# A nanobody against the transcriptional regulator WhiB

Target, WhiB from Pseudonocardiaceae: MPAPESLHYGRLDAAGRFAEADPHQLHRQVESTVERGCRDAAPEEFFPADGTRFSREALLEERDRIDTLCRSCPVREECLAAALLRGEIYGGWGGLTQPDYQVVQRLWRQRKSDRAA

Starting nanobody, numbered sequentially along the chain: QVQLQESGGGLVQAGGSLRLSCAASGSTSSIFMMGWYRQAPGKEREQVAGILKNGKTIYADSVKGRFTISRDNDTVYLQMNSLKPEDTAVYYCAAALPGGGFGGFGPEYWGQGTQVTVSS

Modelled complex:
Amino acid sequence: MPAPESLHYGRLDAAGRFAEADPHQLHRQVESTVERGCRDAAPEEFFPADGTRFSREALLEERDRIDTLCRSCPVREECLAAALLRGEIYGGWGGLTQPDYQVVQRLWRQRKSDRAA
Amino acid sequence: QVQLQESGGGLVQAGGSLRLSCAASGSTSSIFMMGWYRQAPGKEREQVAGILKNGKTIYADSVKGRFTISRDNDTVYLQMNSLKPEDTAVYYCAAALPGGGFGGFGPEYWGQGTQVTVSS
Repeated sequence: MPAPESLHYGRLDAAGRFAEADPHQLHRQVESTVERGCRDAAPEEFFPADGTRFSREALLEERDRIDTLCRSCPVREECLAAALLRGEIYGGWGGLTQPDYQVVQRLWRQRKSDRAA
Repeated sequence: QVQLQESGGGLVQAGGSLRLSCAASGSTSSIFMMGWYRQAPGKEREQVAGILKNGKTIYADSVKGRFTISRDNDTVYLQMNSLKPEDTAVYYCAAALPGGGFGGFGPEYWGQGTQVTVSS
């Protein structure tokens, strides 16, 4: 598991304001938002082949591709929060590549576990 | 419109096995992924396994090597072997349809859940 970067902590903090939200309601809000740059994207654009490993160069290219779709999305944070609340373990969500999502997901679970204690 | 019906839950001793089934009906041709999620009391829901329309499978690290997801037409199965007490949870079947891009690929349809209890 790669080490977290400032990108991951920033996205984790932004998603945190939805920690008490209903993930189904967030999902419906995302789905109904027409201003999403990803509306015509195929599912494969966010679900890389199983076992895919990203070199540093490939990860930077994937981040740029995802940014083209998600940078200006008005529900980007809601999309990420809904995925985290559902416990998604695969795919790219909320402007994150699949490997970046997995880092944020690990941090999310750690933060929730620490608060419960 | 998709309806999901789960079955196969129950009580089993640690080390045992269970097989969950989820039958999908209705407008099923547009489903791109079906999967299993679980939630134990006081814990967040987590995806356990998924299977895409093209046959690709996805597993949480906590279940790899013990659980197998498979698909036969519109029915999805979760074979759960070497069960541990920490696998105790309500297991939910879910289906994801293409919902117009990123974020819309989250599951829209859910079953009612089936209880799995693993005793030590």

All structures and outcomes here are computed predictions, with no experimental check.

## CDR3 and its neighbouring loops

What does Thr57→Asn + Phe105→Leu do to the starting nanobody, the first reference? Thr57 in CDR2 grazes target Asp50, and Phe105 in CDR3 rests against target Ala42, Pro43, Phe46 and Phe47.

Prediction: The mutant ranks about level, and the reference stays. Asn57 makes no lasting contact, while Leu105 finds target His27 and Glu31, perhaps offsetting the lost packing.

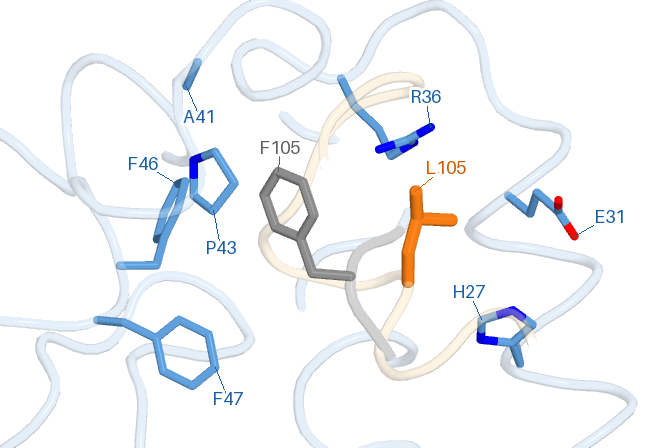
Phe105→Leu near target His27, Glu31 and Phe46, with the old side chain gray, the new one orange and target residues blue. Here and below, any dashes link polar atoms that lie close in one sampled model; the text goes by what most predictions agree on, which may be fewer bonds.

How does Phe102→Pro + Gly106→Leu fare in CDR3? The Phe102 backbone hydrogen-bonds to target Arg36, and Gly106 brushes target His27, Arg86 and Trp93.

Prediction: It ranks lower, with no reliable placement on the target. Both substitutions restrict the backbone, which may distort the loop.

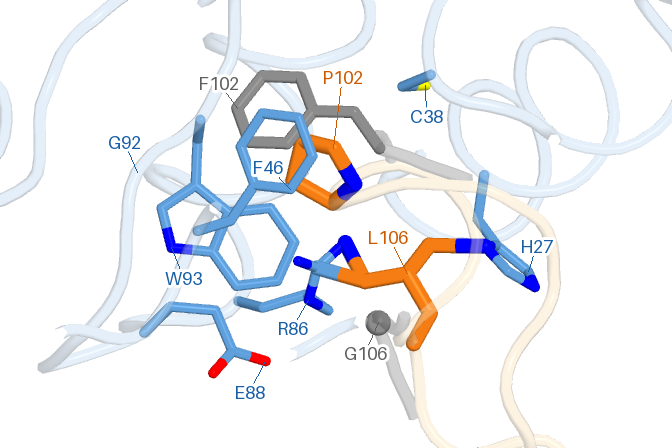
Phe102→Pro + Gly106→Leu near target His27, Arg86 and Trp93.

What follows from Gly101→Val + Gly106→Thr? Gly101 skims target Arg36 and Arg39, while Gly106 lies by target His27.

Prediction: Predicted affinity decreases sharply, and the binding mode is uncertain. Branched side chains may prevent bends that glycine allows.

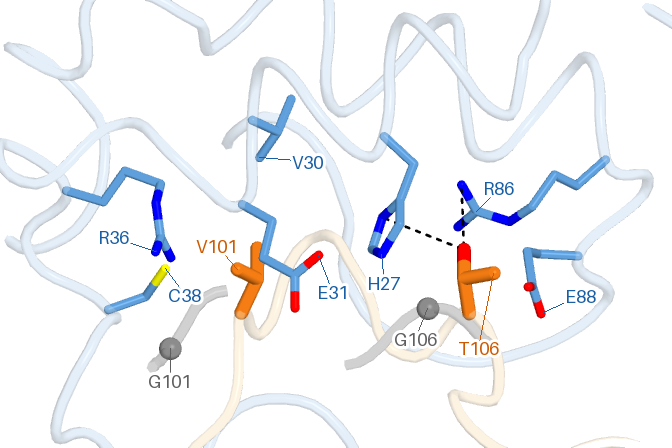
Gly101→Val + Gly106→Thr near target His27, Arg36 and Arg86.

What about Tyr59→Gln + Gly100→Arg? Tyr59 in CDR2 lightly contacts target Ile89, as Gly100 in CDR3 does target Arg36.

Prediction: The rank is essentially unchanged, so the reference stands. Gln59 remains peripheral, and Arg100 forms a backbone hydrogen bond to target Arg36 without evident benefit.

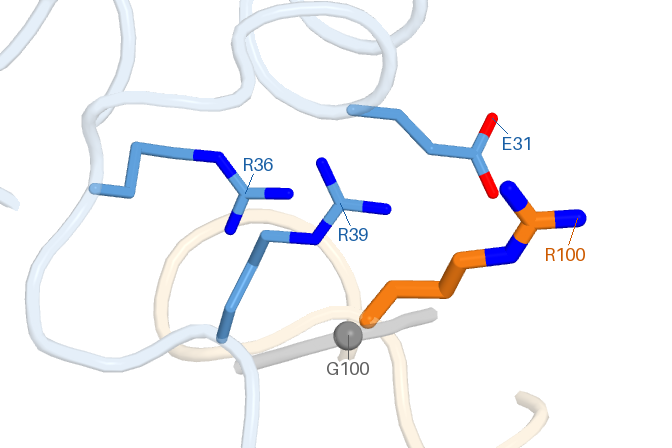
Gly100→Arg near target Glu31, Arg36 and Arg39.

What happens with Phe32→Ile + Gly101→Asp? Phe32 in CDR1 lies against target Pro43 and Phe47, and Gly101 borders the target's Arg36 and Arg39.

Prediction: The pair is predicted to destabilize the complex and gives no dependable pose. Losing either the ring or the flexible glycine could be responsible.

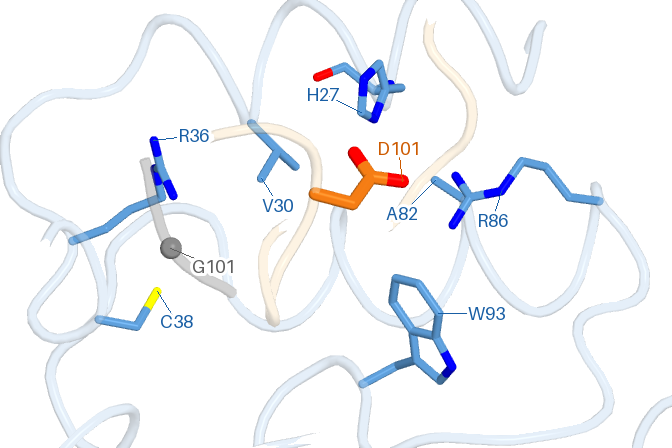
Gly101→Asp overlaid on the reference pose, near target Arg36 and Cys38.

How does CDR3 respond to Gly103→Leu + Gly104→Asn? Both glycines graze target Val30, with Gly103 also near target Cys79 and Gly104 near target Arg36.

Prediction: The mutant ranks lower, and its position is unresolved. These side chains may crowd the loop's approach.

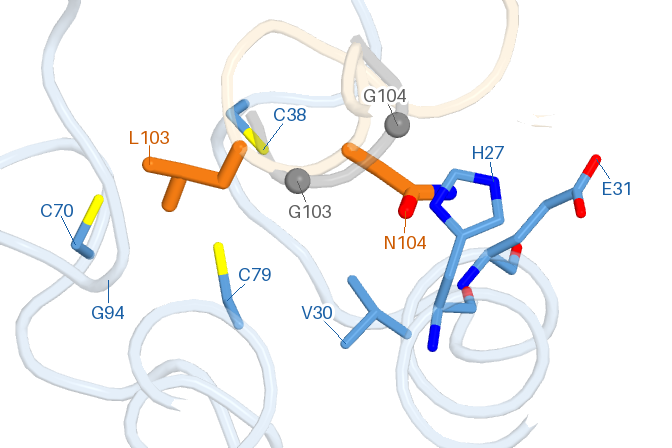
Gly103→Leu + Gly104→Asn near target Val30, Cys38 and Cys79.

## CDR2 and the flanks of CDR3

What is the effect of Ile58→Val + Ala96→Lys? Ile58 in CDR2 leans on target Ile89 and Tyr90, while Ala96, at the base of CDR3, has no stable contact.

Prediction: Predicted affinity increases, and this mutant becomes the reference. Val58 keeps the same partners. Lys96 forms a salt bridge with target Glu88, a plausible source of the gain despite nearby target Arg86. CDR3 also resettles, with the Gly106 backbone hydrogen-bonding to target His27.

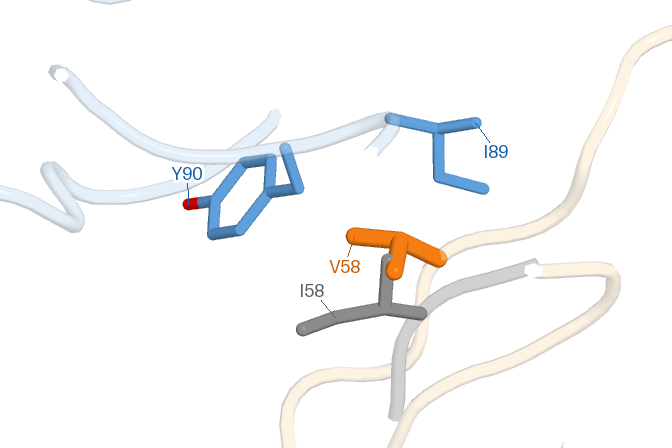
Ile58→Val beside target Ile89 and Tyr90.

Where does Gly100→Tyr + Gly104→Ala lead? These glycines now make only glancing contact with target Arg39 and Cys38, respectively.

Prediction: The substitutions are predicted to stabilize the complex, and both enter the reference. Tyr100 lies along target Arg39. Ala104 meets target Phe46 and makes backbone hydrogen bonds to target Arg36 and Ala41, while the Gly103 backbone bonds to target Arg39. Together, the ring and methyl group may seat the loop more snugly.

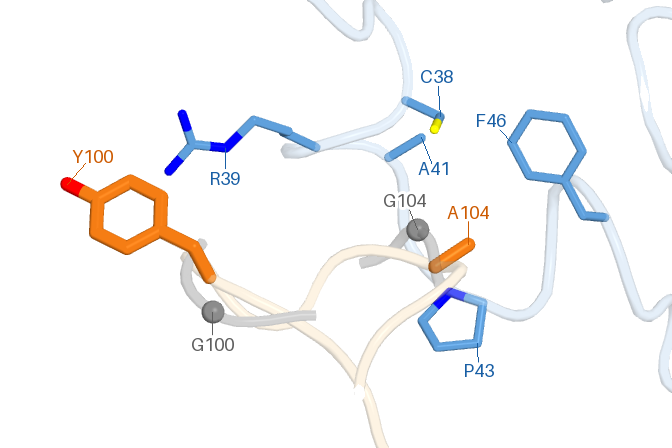
Gly100→Tyr + Gly104→Ala near target Arg39, Ala41 and Phe46.

How does Met33→Gln + Pro107→Lys compare? Met33 in CDR1 contacts target Tyr90, and Pro107 in CDR3 contacts target Glu31.

Prediction: It ranks lower. Lys107 gains a salt bridge to target Glu31, but Gln33 only brushes target Phe47 and Tyr90, and binder Phe105 leaves target Cys38 and Phe46. Lost nonpolar packing may outweigh the charge pair.

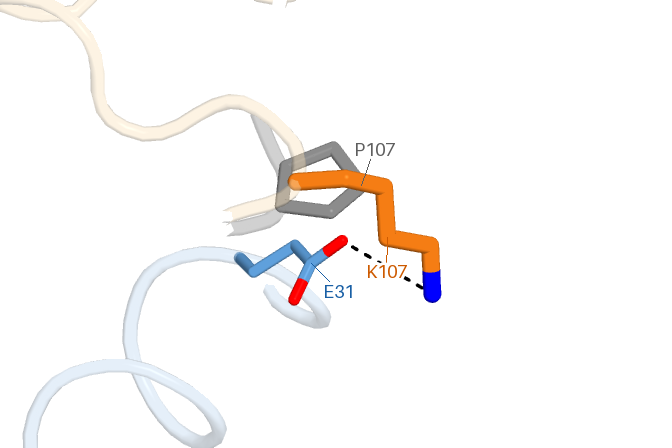
Pro107→Lys beside target Glu31.

## Around target Phe46, Phe47 and Trp93

What comes of Gly101→Ser + Ala104→Leu? Gly101 skims target Arg39, and Ala104 sits against target Phe46, its backbone bonded to target Arg36 and Ala41.

Prediction: Predicted affinity decreases steeply. Ser101 hydrogen-bonds to target Asp40, and Leu104 reaches target Phe46, Phe47 and Trp93. However, the backbone bonds at 104 disappear and binder Phe105 loses target Phe46, suggesting that leucine displaces its neighbour.

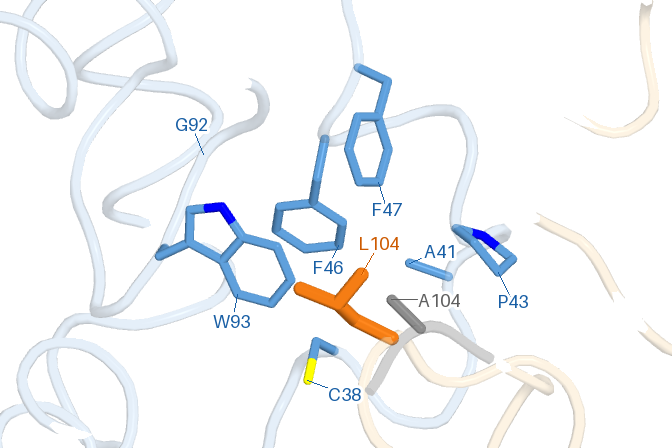
Ala104→Leu among target Phe46, Phe47 and Trp93.

And Tyr100→Phe + Ala104→Met? Tyr100 rests on target Arg39, and Ala104 on target Phe46.

Prediction: This mutant ranks far lower. Phe100 hardly engages target Arg39. Met104 spreads across target Pro43, Phe46, Phe47 and Trp93, and binder Phe105 again loses target Phe46. The repetition suggests that bulk at 104 is costly, though neither mutant isolates it.

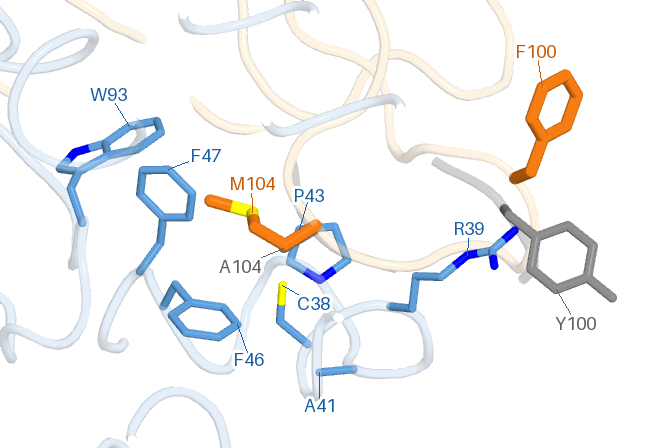
Tyr100→Phe + Ala104→Met near target Arg39, Phe46 and Trp93.

What does Lys96→His + Tyr100→Gly do? Lys96 pairs with target Glu88 and lies against target Trp93, while Tyr100 covers target Arg39.

Prediction: It is predicted to destabilize the complex greatly. His96 and Gly100 only graze target Glu88 and Arg39, respectively. The nanobody shifts, and its residues 103 and 104 lose their backbone bonds, as though the loop has lost its anchors.

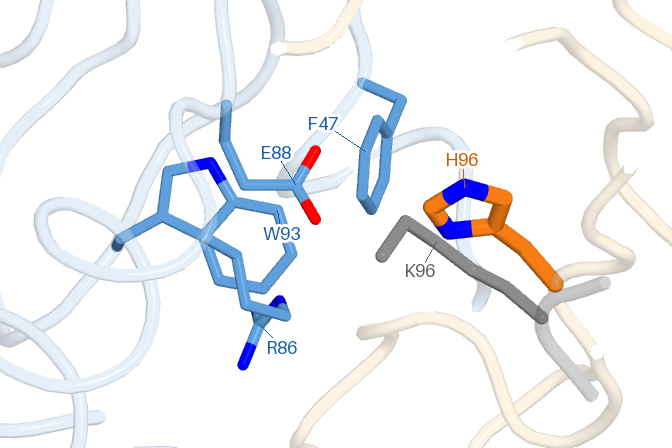
Lys96→His near target Arg86, Glu88 and Trp93.

How does Phe32→Ile + Phe105→Ile turn out? Phe32 contacts target Pro43 and Phe47, and Phe105 nestles among target Cys38, Phe46, Phe47 and Trp93.

Prediction: The mutant ranks much lower. Ile32 retains only target Pro43, and Ile105 meets target Val30 instead. Removing both rings probably leaves the aromatic patch poorly covered, although leucine at 105 was tolerated in the starting design.

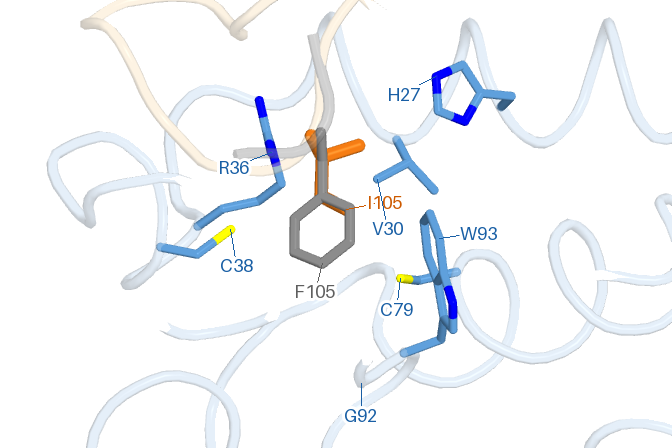
Phe105→Ile near target Val30, Cys38 and Trp93.

## The charged rim and CDR1

What results from Pro107→His + Glu108→Tyr in CDR3? Pro107 touches target Glu31, while Glu108 contacts target His27 and forms a salt bridge with target Arg86, close to the like-charged target Glu88.

Prediction: Predicted affinity decreases. His107 hydrogen-bonds to target Glu31, and Tyr108 to target Arg86 and Glu88. These bonds may not repay the loss of the salt bridge and of binder Ala104's backbone bonds.

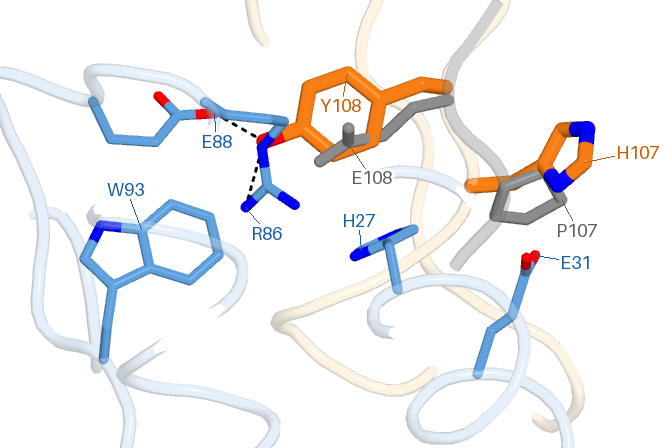
Pro107→His + Glu108→Tyr near target Glu31, Arg86 and Glu88.

What is the outcome of Lys96→Trp + Gly103→Ala? Lys96 bridges to target Glu88, and the Gly103 backbone bonds to target Arg39.

Prediction: The rank falls far lower, with no trustworthy pose. Tryptophan cannot supply the positive charge and may be too bulky, though Ala103 could also contribute.

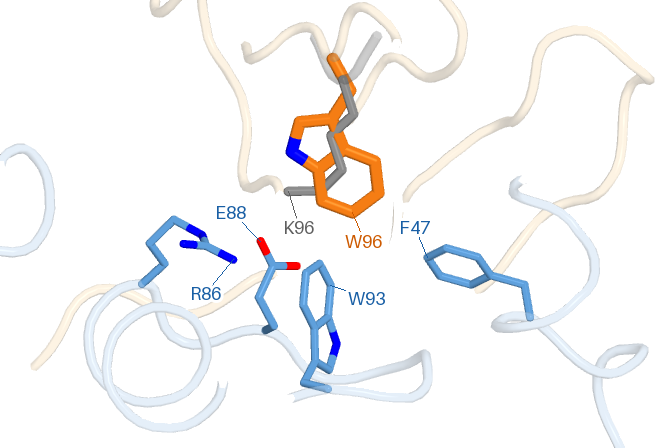
Lys96→Trp near target Phe47, Glu88 and Trp93.

How does Phe32→Val + Glu108→Gly perform? Phe32 covers target Pro43 and Phe47, and Glu108 pairs with target Arg86.

Prediction: Strong destabilization of the complex is predicted, and the docking is uncertain. Giving up a ring and a salt bridge together probably removes too much support.

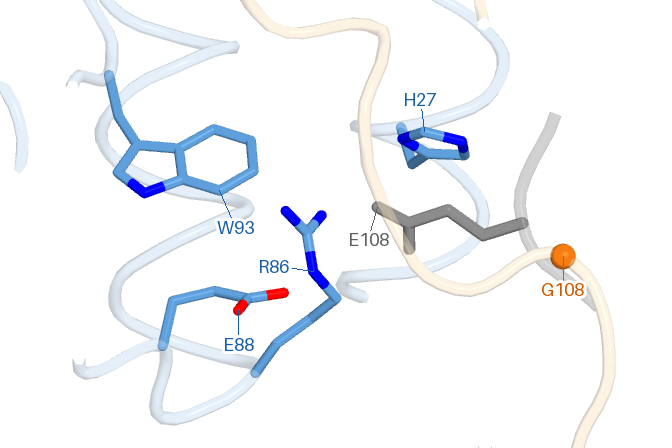
Glu108→Gly near target His27, Arg86 and Glu88.

What does Phe102→Asn + Gly103→Asp bring? Phe102 only brushes target Ala41, Ala42 and Pro43, and Gly103 makes its backbone bond to target Arg39.

Prediction: The mutant ranks higher and becomes the reference. Asn102 stays peripheral, while Asp103 forms a salt bridge with target Arg36 and rests against target Arg39. Binder Ala104 trades its backbone bonds for contact with target Pro43 and Phe47. An acid between arginines plausibly explains the gain, though Asn102 may share the credit.

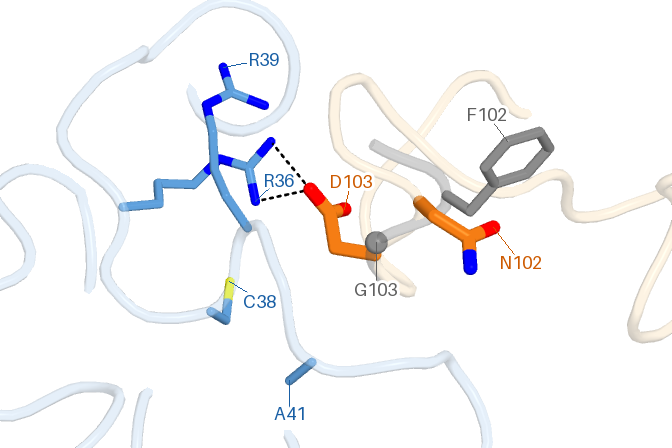
Phe102→Asn + Gly103→Asp near target Arg36 and Arg39.

What happens with Phe32→Leu + Gly106→Lys? Phe32 still lies on target Pro43 and Phe47, and the Gly106 backbone bonds to target His27.

Prediction: Predicted affinity decreases markedly, and no clear pose emerges. Every mutant replacing Phe32 or Gly106 ranks lower, so either loss may matter, but neither is tested alone.

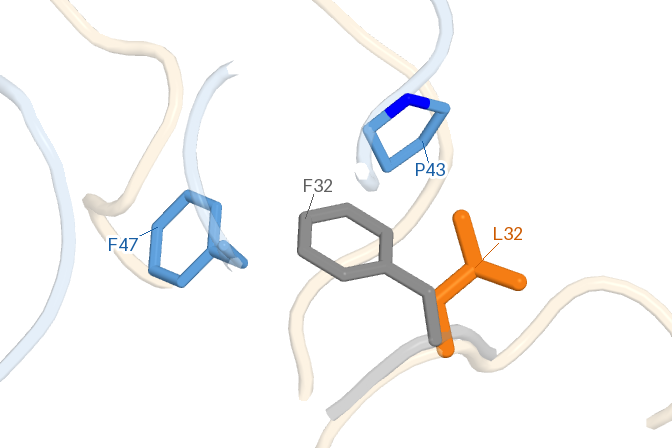
Phe32→Leu overlaid on the reference pose, beside target Pro43 and Phe47.

## The whole interface

The best design carries Ile58→Val + Ala96→Lys + Gly100→Tyr + Phe102→Asn + Gly103→Asp + Gly104→Ala. It ranks far higher than the start, and its interface is modelled with confidence.

Final nanobody: QVQLQESGGGLVQAGGSLRLSCAASGSTSSIFMMGWYRQAPGKEREQVAGILKNGKTVYADSVKGRFTISRDNDTVYLQMNSLKPEDTAVYYCAAKLPGYGNDAFGPEYWGQGTQVTVSS

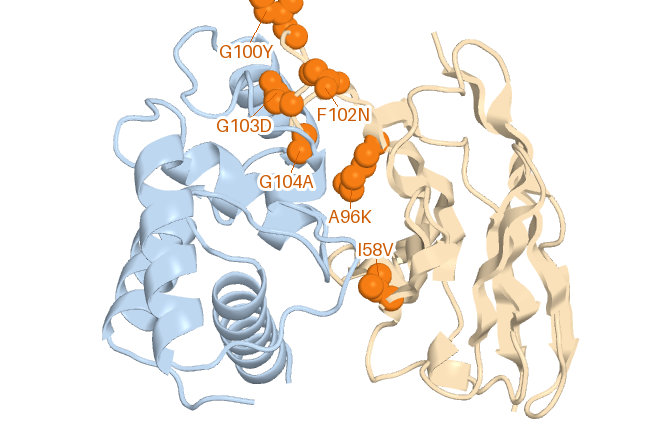
The final complex, with the target pale blue, the binder pale orange and side chains that differ from the start as orange spheres.

The predictions favor nonpolar coverage of target Pro43, Phe46, Phe47 and Trp93, shared among binder Phe32, a small Ala104 and Phe105. Binder Met33 and Val58 cover target Tyr90, and Tyr100 lies along target Arg39. Around this core, they favor matched charges: binder Lys96 for target Glu88, Asp103 for target Arg36, and Glu108 for target Arg86.

The unchanged framework adds support, with binder Tyr37 bonding to target Glu88, Gln47 to the target backbone at Gly87 and Ile89, and Glu44 pairing with target Lys112.

Since substitutions come in pairs, individual preferences remain inferences. The predictions weigh against bulk at binder position 104, aliphatic replacements for Phe32, side chains at Gly101 or Gly106, and new polar contacts gained at the expense of existing packing or salt bridges.